Designing a minibinder against a Spirosoma DUF4279 protein

The target is a DUF4279 domain-containing protein from Spirosoma, and the sequence used here may be one domain of it. The site spans a short helix, the face of a sheet and the neighboring loops. The binder is a 64-residue minibinder with three helices.

Target sequence: MFTTWRLTQESPRLDRLATDYKSMSQTSIRVYLSVFGDCFDLTALTTLVGVTPTETGIKGQPIADRRTTYKETYWDLSIGPTESLDLAEVYEALLNKLNGSEEAICQFMSANHLSAKFNIVIYIVNGRTPGIYFNRAFLNSVEMLQAEVDIDTYVT

Starting binder: VDEDDLEEIREEAEELYREAVEEGLPRSARIRILRRFLARAIPDRRERDRLIREVMRRIEEAAR

Predicted starting complex, target first:
């Protein structure tokens, strides 16, 4: 089931930027790990983690075909958006995908002067809000990667 | 992000947000669009969020 509001062909980049939003009929959660920095071998990191990233970008390339360019190269691994009111269900799925690779990622990050961030995106539908809590497994991964945590909420 | 680069980014963010308003997108979709566009253009979260608030205020006030 998809949202019926229309996006024009005059601004096709709006479609790419809004893709998650089109599918929201229930409260949904996306969690992703971003590894980022100035320059690094994206393929080497992919091989190290053993999973294909959901999205990558290269510093200096245009964002959505506009003049603004990426200021960082990045490697993102994402779960969702998943219909859920249980934040831990979603970040545990992400941790399971990493399959214990956090120490190796940390070493790669140190060698390449990279940073990490866990990003949580919550689409709140009909006032149904999830609780926000972080269990020890998640906090251990945050600490091991020396990561920040960002949470974005969207009330629909 | 230096001032000249930030000014250019602001101009494109305003254009993008204005386009989203003209398309009739709900506000939350417009915010999501801005955040995705700016996530890798302005790495500092506080600076990025400040710009987003400024863009929304200016465009939404002009549309009244």
């Amino acid at each position: 089931m998809f949202t019926t509001w229309r996006l024009t062909q005059e601004s096709p980049r709006l479609d790419r930027l809004a893709t998650d939003y089109k599918s929201m009929s229930q409260t949904s959660i996306r969690v992703y790990l971003s590894v980022f920095g100035d320059c690094f071998d994206l393929t080497a990191l992919t091989t190290l983690v053993g999973v294909t990233p959901t999205e990558t970008g290269i510093k200096g390339q245009p964002i959505a075909d506009r003049r603004t360019t990426y200021k960082e190269t990045y490697w993102d691994l994402s779960i969702g958006p998943t219909e859920s009111l249980d934040l831990a269900e979603v970040y545990e799925a992400l941790l399971n995908k990493l399959n214990g690779s956090e120490e190796a990622i940390c070493q790669f990050m140190s060698a390449n002067h990279l940073s990490a961030k866990f990003n949580i995106v919550i689409y709140i539908v009909n006032g149904r809000t999830p609780g926000i809590y972080f269990n020890r497994a998640f906090l251990n991964s945050v600490e091991m990667l020396q990561a920040e945590v960002d949470i974005d909420t969207y009330v629909t | 992000v230096d001032e000249d680069d930030l000014e250019e980014i602001r101009e494109e963010a305003e254009e993008l947000y204005r386009e989203a308003v003209e398309e009739g997108l709900p506000r939350s979709a417009r915010i999501r669009i801005l955040r995705r566009f700016l996530a890798r253009a302005i790495p500092d979260r506080r600076e990025r969020d400040r710009l987003i608030r400024e863009v929304m205020r200016r465009i939404e006030e002009a549309a009244r």

All structures and outcomes here are predictions from modelled interfaces, not measurements.

At the start, glutamates on the binder's first helix face a basic target loop carrying R66, R67 and K71. The second helix lies against target L14, L17, Y21 and Y154, while arginines on the third reach target D150 and D152. Each trial is compared with the baseline, the best design so far. Changes are always in the binder, and target residues are labelled as such.

Trial 1 makes the change A29E, and predicted binding stays about the same. Alanine rests against target Y21, and glutamate does likewise, so the position appears to have room for a larger, charged side chain without profiting from it. The starting design remains the baseline.

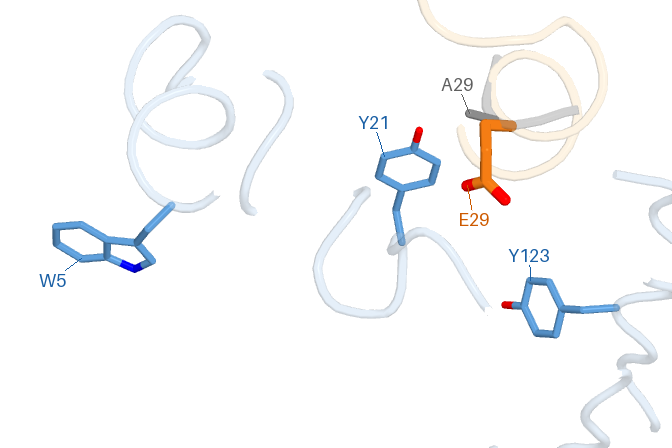
A29E with target W5, Y21 and Y123, showing the old side chain in gray, the new one in orange and target residues in blue. Throughout, dashed lines are the polar contacts of just the one model drawn; the text follows the consensus of the predictions, so the two can differ.

Trial 2 combines E12R, E19D and R32K, for a large predicted loss. In the baseline, E12, E19 and R32 form salt bridges with target R67, R66 and D20, respectively. The variant cannot be placed reliably on the target, so its contacts are unknown. An arginine facing the basic loop could be repelled, but no single change can be blamed, and none is kept.

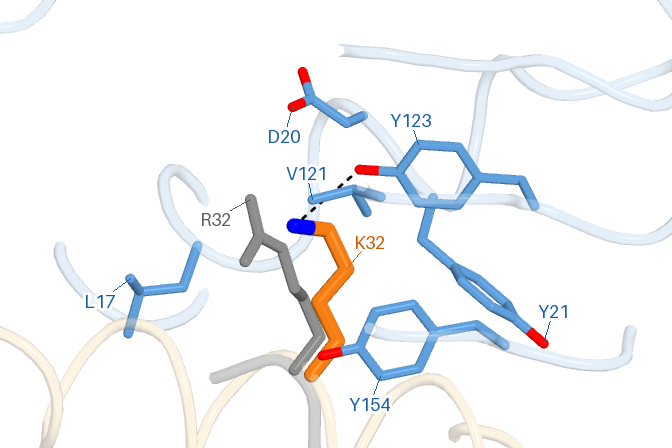
R32K among target D20, Y21, Y123 and Y154.

In trial 3, F37D is predicted to weaken binding. Phenylalanine lies against target I63, R66 and T68, whereas aspartate touches target L17 and forms a salt bridge with target R66. The new charge pair apparently does not make up for losing a broad nonpolar surface against this loop, and F37 stays.

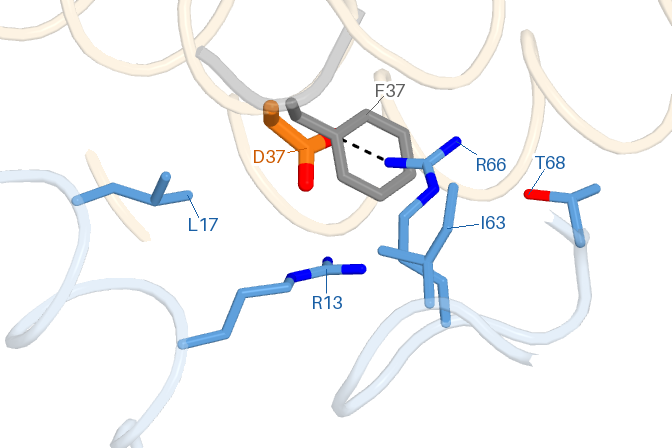
F37D with target L17, I63, R66 and T68.

Trial 4, P26D, is computed to be neutral. Proline, in the loop before the second helix, sits against target Y21, while aspartate only grazes that ring. This suggests that the contact contributes little, and the baseline is unchanged.

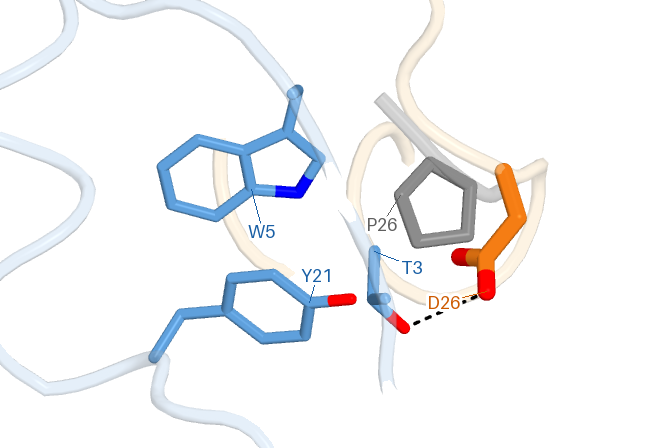
P26D near target T3, W5 and Y21.

Trial 5 brings together V1M, E12D and I52M, and is expected to enhance affinity. M1 reaches target K71 and M52, on the third helix, meets target Y154, where neither old residue had a consistent contact. D12 preserves the glutamate's salt bridge to target R67 and its hydrogen bonds to target T68 and the loop backbone. Added packing or a shorter, less flexible acid could each help, but the trial does not separate them. All three changes enter the baseline.

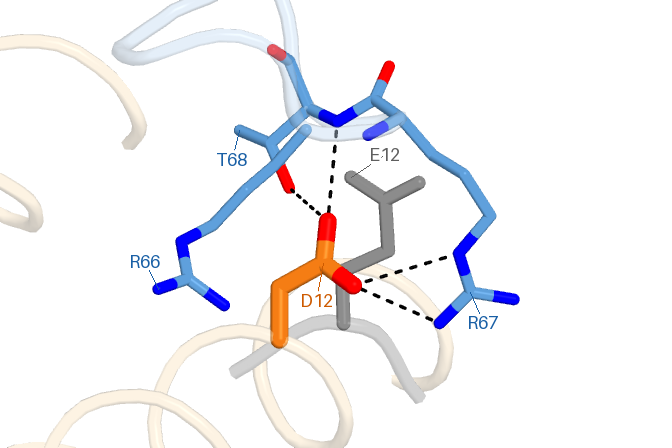
E12D beside target R66, R67 and T68.

Trial 6 tries E8K, R32S and A41V, which together are computed to be strongly unfavorable. K8 still touches target R67, but now brings a positive charge next to it. S32 hydrogen-bonds to target Y123 and gives up the arginine's contact with target D20, while V41, like alanine, hardly reaches the target. Repulsion at position 8 and lost bulk at 32 are both plausible causes. The set is dropped.

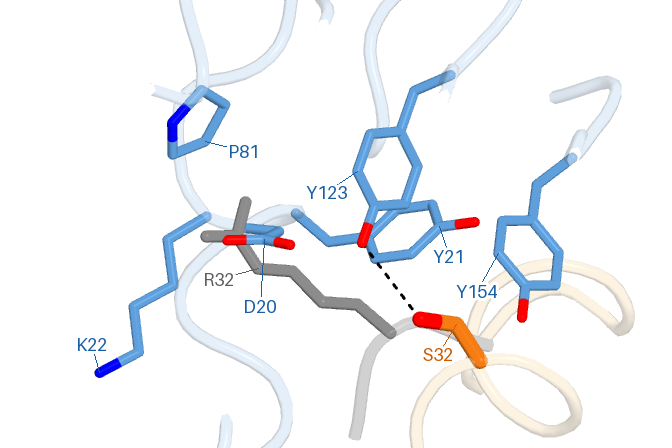
R32S with target D20, Y21, Y123 and Y154.

In trial 7, E11Q leaves predicted affinity essentially level. On the first helix, a salt bridge to target R67 becomes a hydrogen bond to the same residue. A neutral polar partner seems sufficient here, though the baseline keeps E11.

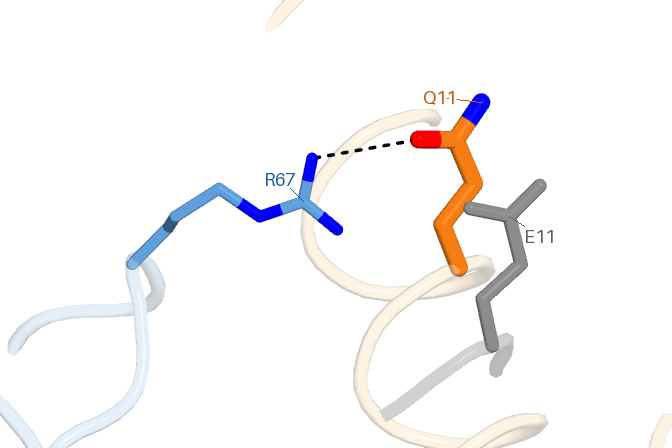
E11Q next to target R67.

Trial 8, M1Q, makes no appreciable difference to predicted binding. Glutamine loses the methionine's contact with target K71, which pairs with binder D5 instead. Either that salt bridge compensates or M1 contributed little to the gain in trial 5. M1 is retained.

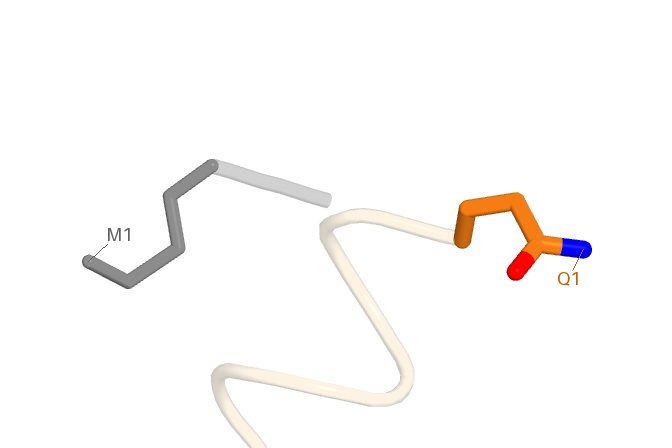
M1Q, with the old binder laid onto the new pose and no target residue near enough to draw.

Trial 9 makes D12N, A29Q and M52E, and is predicted to weaken binding greatly. N12 keeps a hydrogen bond to target T68 but loses the salt bridge to target R67 and the bonds to the loop backbone. E52 leaves target Y154, while Q29 stays on target Y21 and also touches target A18. The losses at 12 and 52 look the likelier causes, though neither is isolated. The baseline stands.

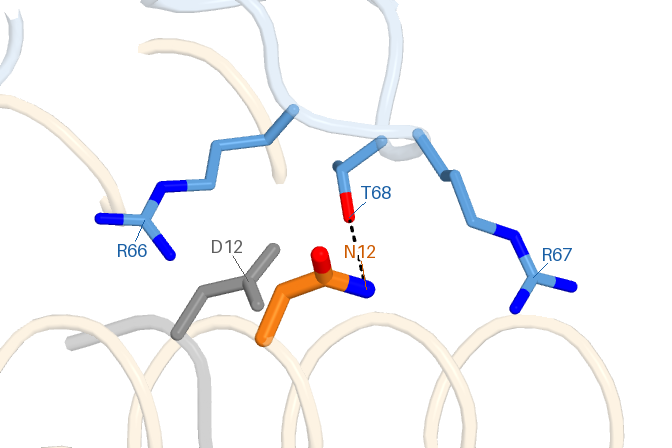
D12N with target R66, R67 and T68.

Trial 10, R32M, gives a predicted gain. Arginine, on the second helix, lies against target D20, Y21 and Y123, and methionine keeps the tyrosine contacts alone. No new contact explains the result. One reasonable inference is that a flexible, nonpolar side chain suits these aromatic rings and avoids the cost of partly burying a charge. M32 joins the baseline.

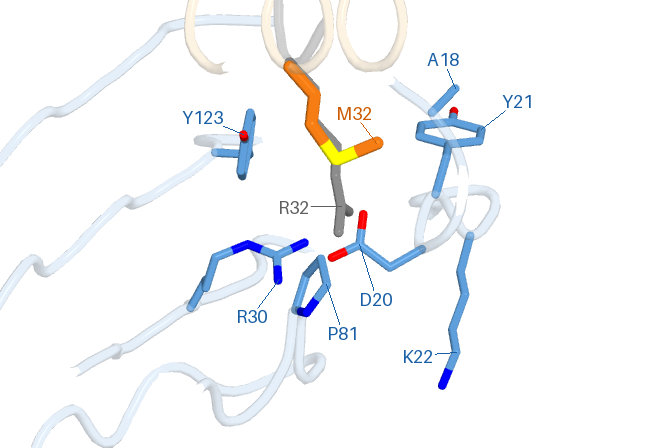
R32M among target A18, D20, Y21 and Y123.

With D5E in trial 11, expected affinity hardly moves. Aspartate has no consistent partner in the baseline, and the longer glutamate reaches target K71 to form a salt bridge. Charge pairs at the rim of an interface often add little because water competes for both partners, which may apply here. The change is not carried forward.

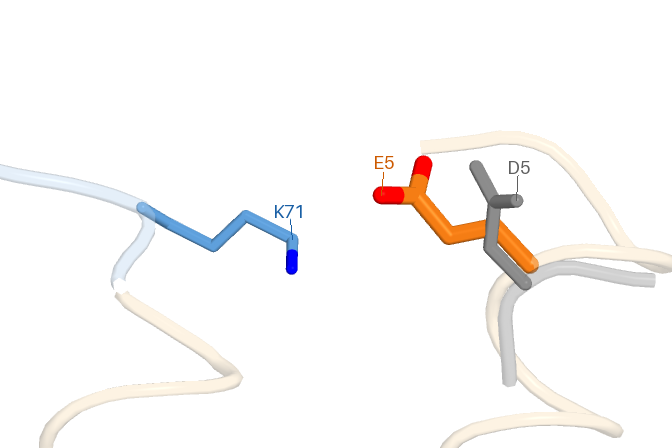
D5E beside target K71.

Trial 12 combines L16I, A29E and R53Y, and is expected to reduce affinity. Leucine touches target L14, L17 and R66, but isoleucine, which branches closer to the backbone, misses target L14. Position 29 shifts from target Y21 to target K22, and position 53 has no regular contact either way. Since A29E alone was neutral on an earlier baseline, L16I is a reasonable suspect, though unproven. All three are set aside.

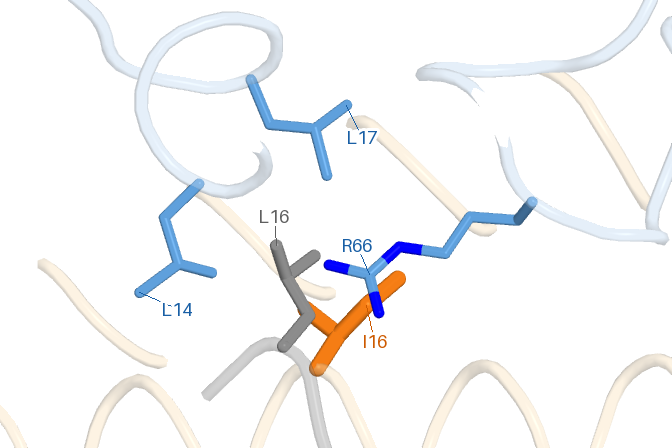
L16I with target L14, L17 and R66.

Trial 13 introduces L25K, A29E and R36K, with little net effect on predicted binding. Unlike leucine, K25 reaches target L14 and pairs with target D15, while E29 touches target A18 as well as target Y21. K36 keeps the salt bridge to target E55 but loses the arginine's hydrogen bonds to target T19 and the backbone of target L17. Gains and losses may cancel, and the baseline holds.

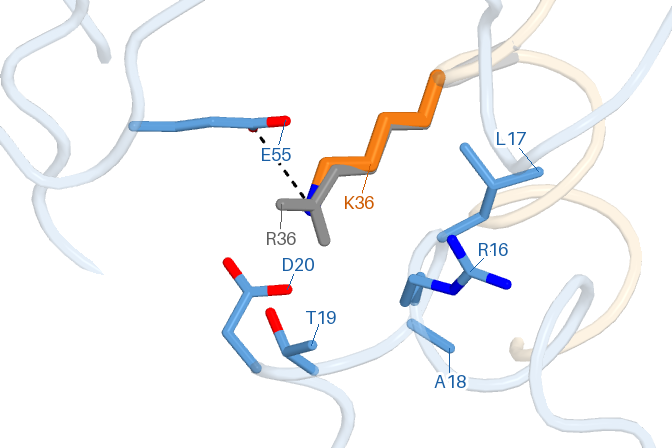
R36K with target L17, T19 and E55.

In trial 14, E8Q is computed to be unfavorable. Glutamine still lies against target R67 and even adds a hydrogen bond to its backbone, so the local contacts do not explain the loss. Removing a negative charge near the basic loop may matter, as may contacts lost elsewhere, such as the hydrogen bond from binder R35 to target Y32. E8 stays.

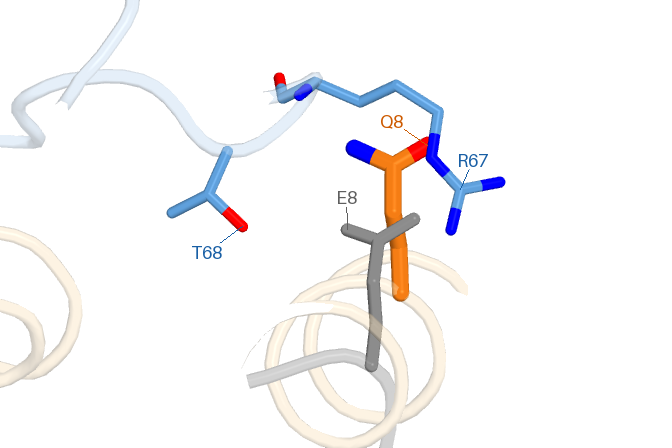
E8Q near target R67 and T68.

Trial 15 makes I31V, A41S and R45K, and predicted affinity is about unchanged. V31 keeps the contact with target Y154 but no longer reaches target Y123, and S41 is as marginal as alanine. K45 reproduces the arginine's salt bridges to target D150 and D152, suggesting that either positive residue can serve there. None of the changes is adopted.

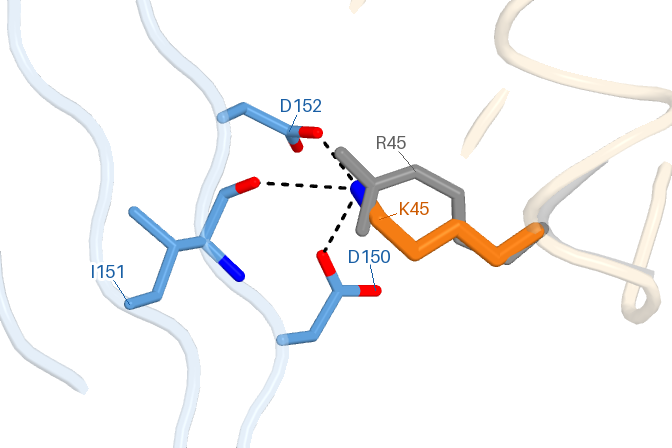
R45K beside target D150, I151 and D152.

Trial 16, with D12G, R40S and P43T, yields a predicted loss. Glycine gives up the aspartate's network with target R66, R67 and T68. S40 touches target I63 and Y70 but lacks the arginine's hydrogen bond to target S34, packing against target Y74 and salt bridge to target D76. T43 trades proline's packing against target K71 and E72 for contact with target F36 and hydrogen bonds to target E72 and K117. These additions apparently fail to offset the losses, and the baseline is kept.

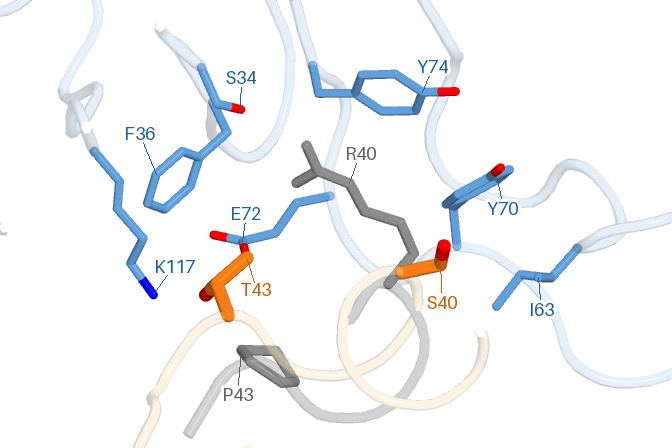
R40S and P43T with target S34, F36, Y70, E72, Y74 and K117.

Trial 17 tries D12E, E19Y and M52H, and is expected to reduce affinity sharply. E12 retains the loop hydrogen bonds but moves its salt bridge from target R67 to target R66. Y19 lies against target S11 and L14, losing the glutamate's pairing with target R66, and H52 only brushes target Y154, where methionine made firm contact. Any of these could contribute, and none is carried forward.

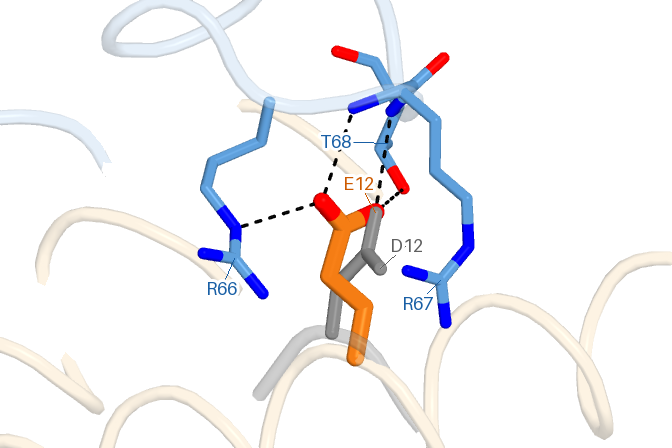
D12E with target R66, R67 and T68.

Trial 18 combines I31M, F37L and A41L, and is predicted to weaken binding. M31 largely loses the isoleucine's contacts with target Y123 and Y154, and L37 only skims target I63 and T68, which phenylalanine covered. L41 now settles against target I63, T68 and K71, which alanine scarcely reached. Extra bulk at 41 seems not to replace the fit lost at 31 and 37, and the changes are dropped.

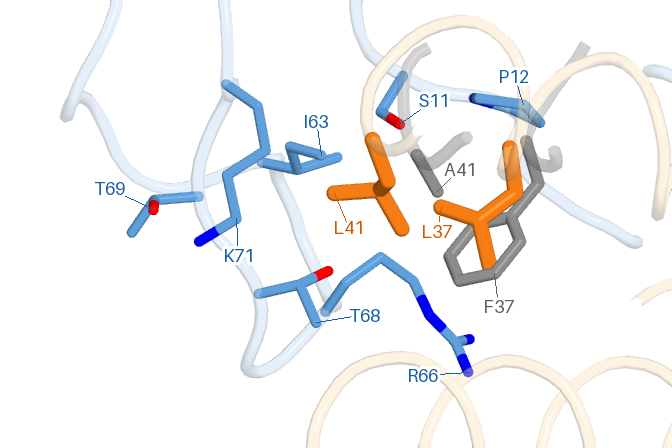
F37L and A41L with target I63, R66, T68 and K71.

The best design overall is the baseline set in trial 10. It carries V1M, E12D, R32M and I52M, which together give a large predicted gain over the start, and its interface is modelled with confidence.

Final binder: MDEDDLEEIREDAEELYREAVEEGLPRSARIMILRRFLARAIPDRRERDRLMREVMRRIEEAAR

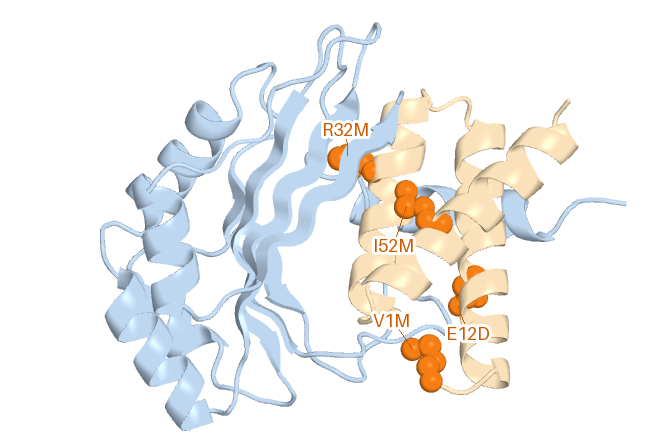
The whole final complex, with the target in pale blue, the binder in pale orange and side chains that differ from the start as orange spheres.

Against this target, the predictions favor an acidic first helix facing target R66 and R67. Binder D12 is central, combining a salt bridge with hydrogen bonds to the loop, and E8, E11, E15 and E19 surround it. Every set that replaces D12 is computed to be unfavorable, although each includes other changes. Single changes favor keeping the charge at position 8, while position 11 tolerates glutamine.

In the middle of the interface, the predictions favor well-fitted nonpolar side chains: L16 and I33 against target L14 and L17, F37 against target I63 and T68, M32 against target Y21 and Y123, and M52 against target Y154. The most direct evidence is for methionine over arginine at 32 and phenylalanine over aspartate at 37. Around this patch, binder R35, R45 and R48 meet the acidic pair of target D150 and D152, while R36 pairs with target E55 and R40 with target D76. Lysine appears acceptable at 36 and 45.

The predictions argue against positive charges facing the basic loop, smaller side chains at 32, 37 or 40, and polar residues at 52, with the caution that most of this evidence comes from combined changes. Positions 1, 5, 26 and 29 tolerate the single changes tried, and an extra salt bridge at the rim is not by itself enough for a predicted gain.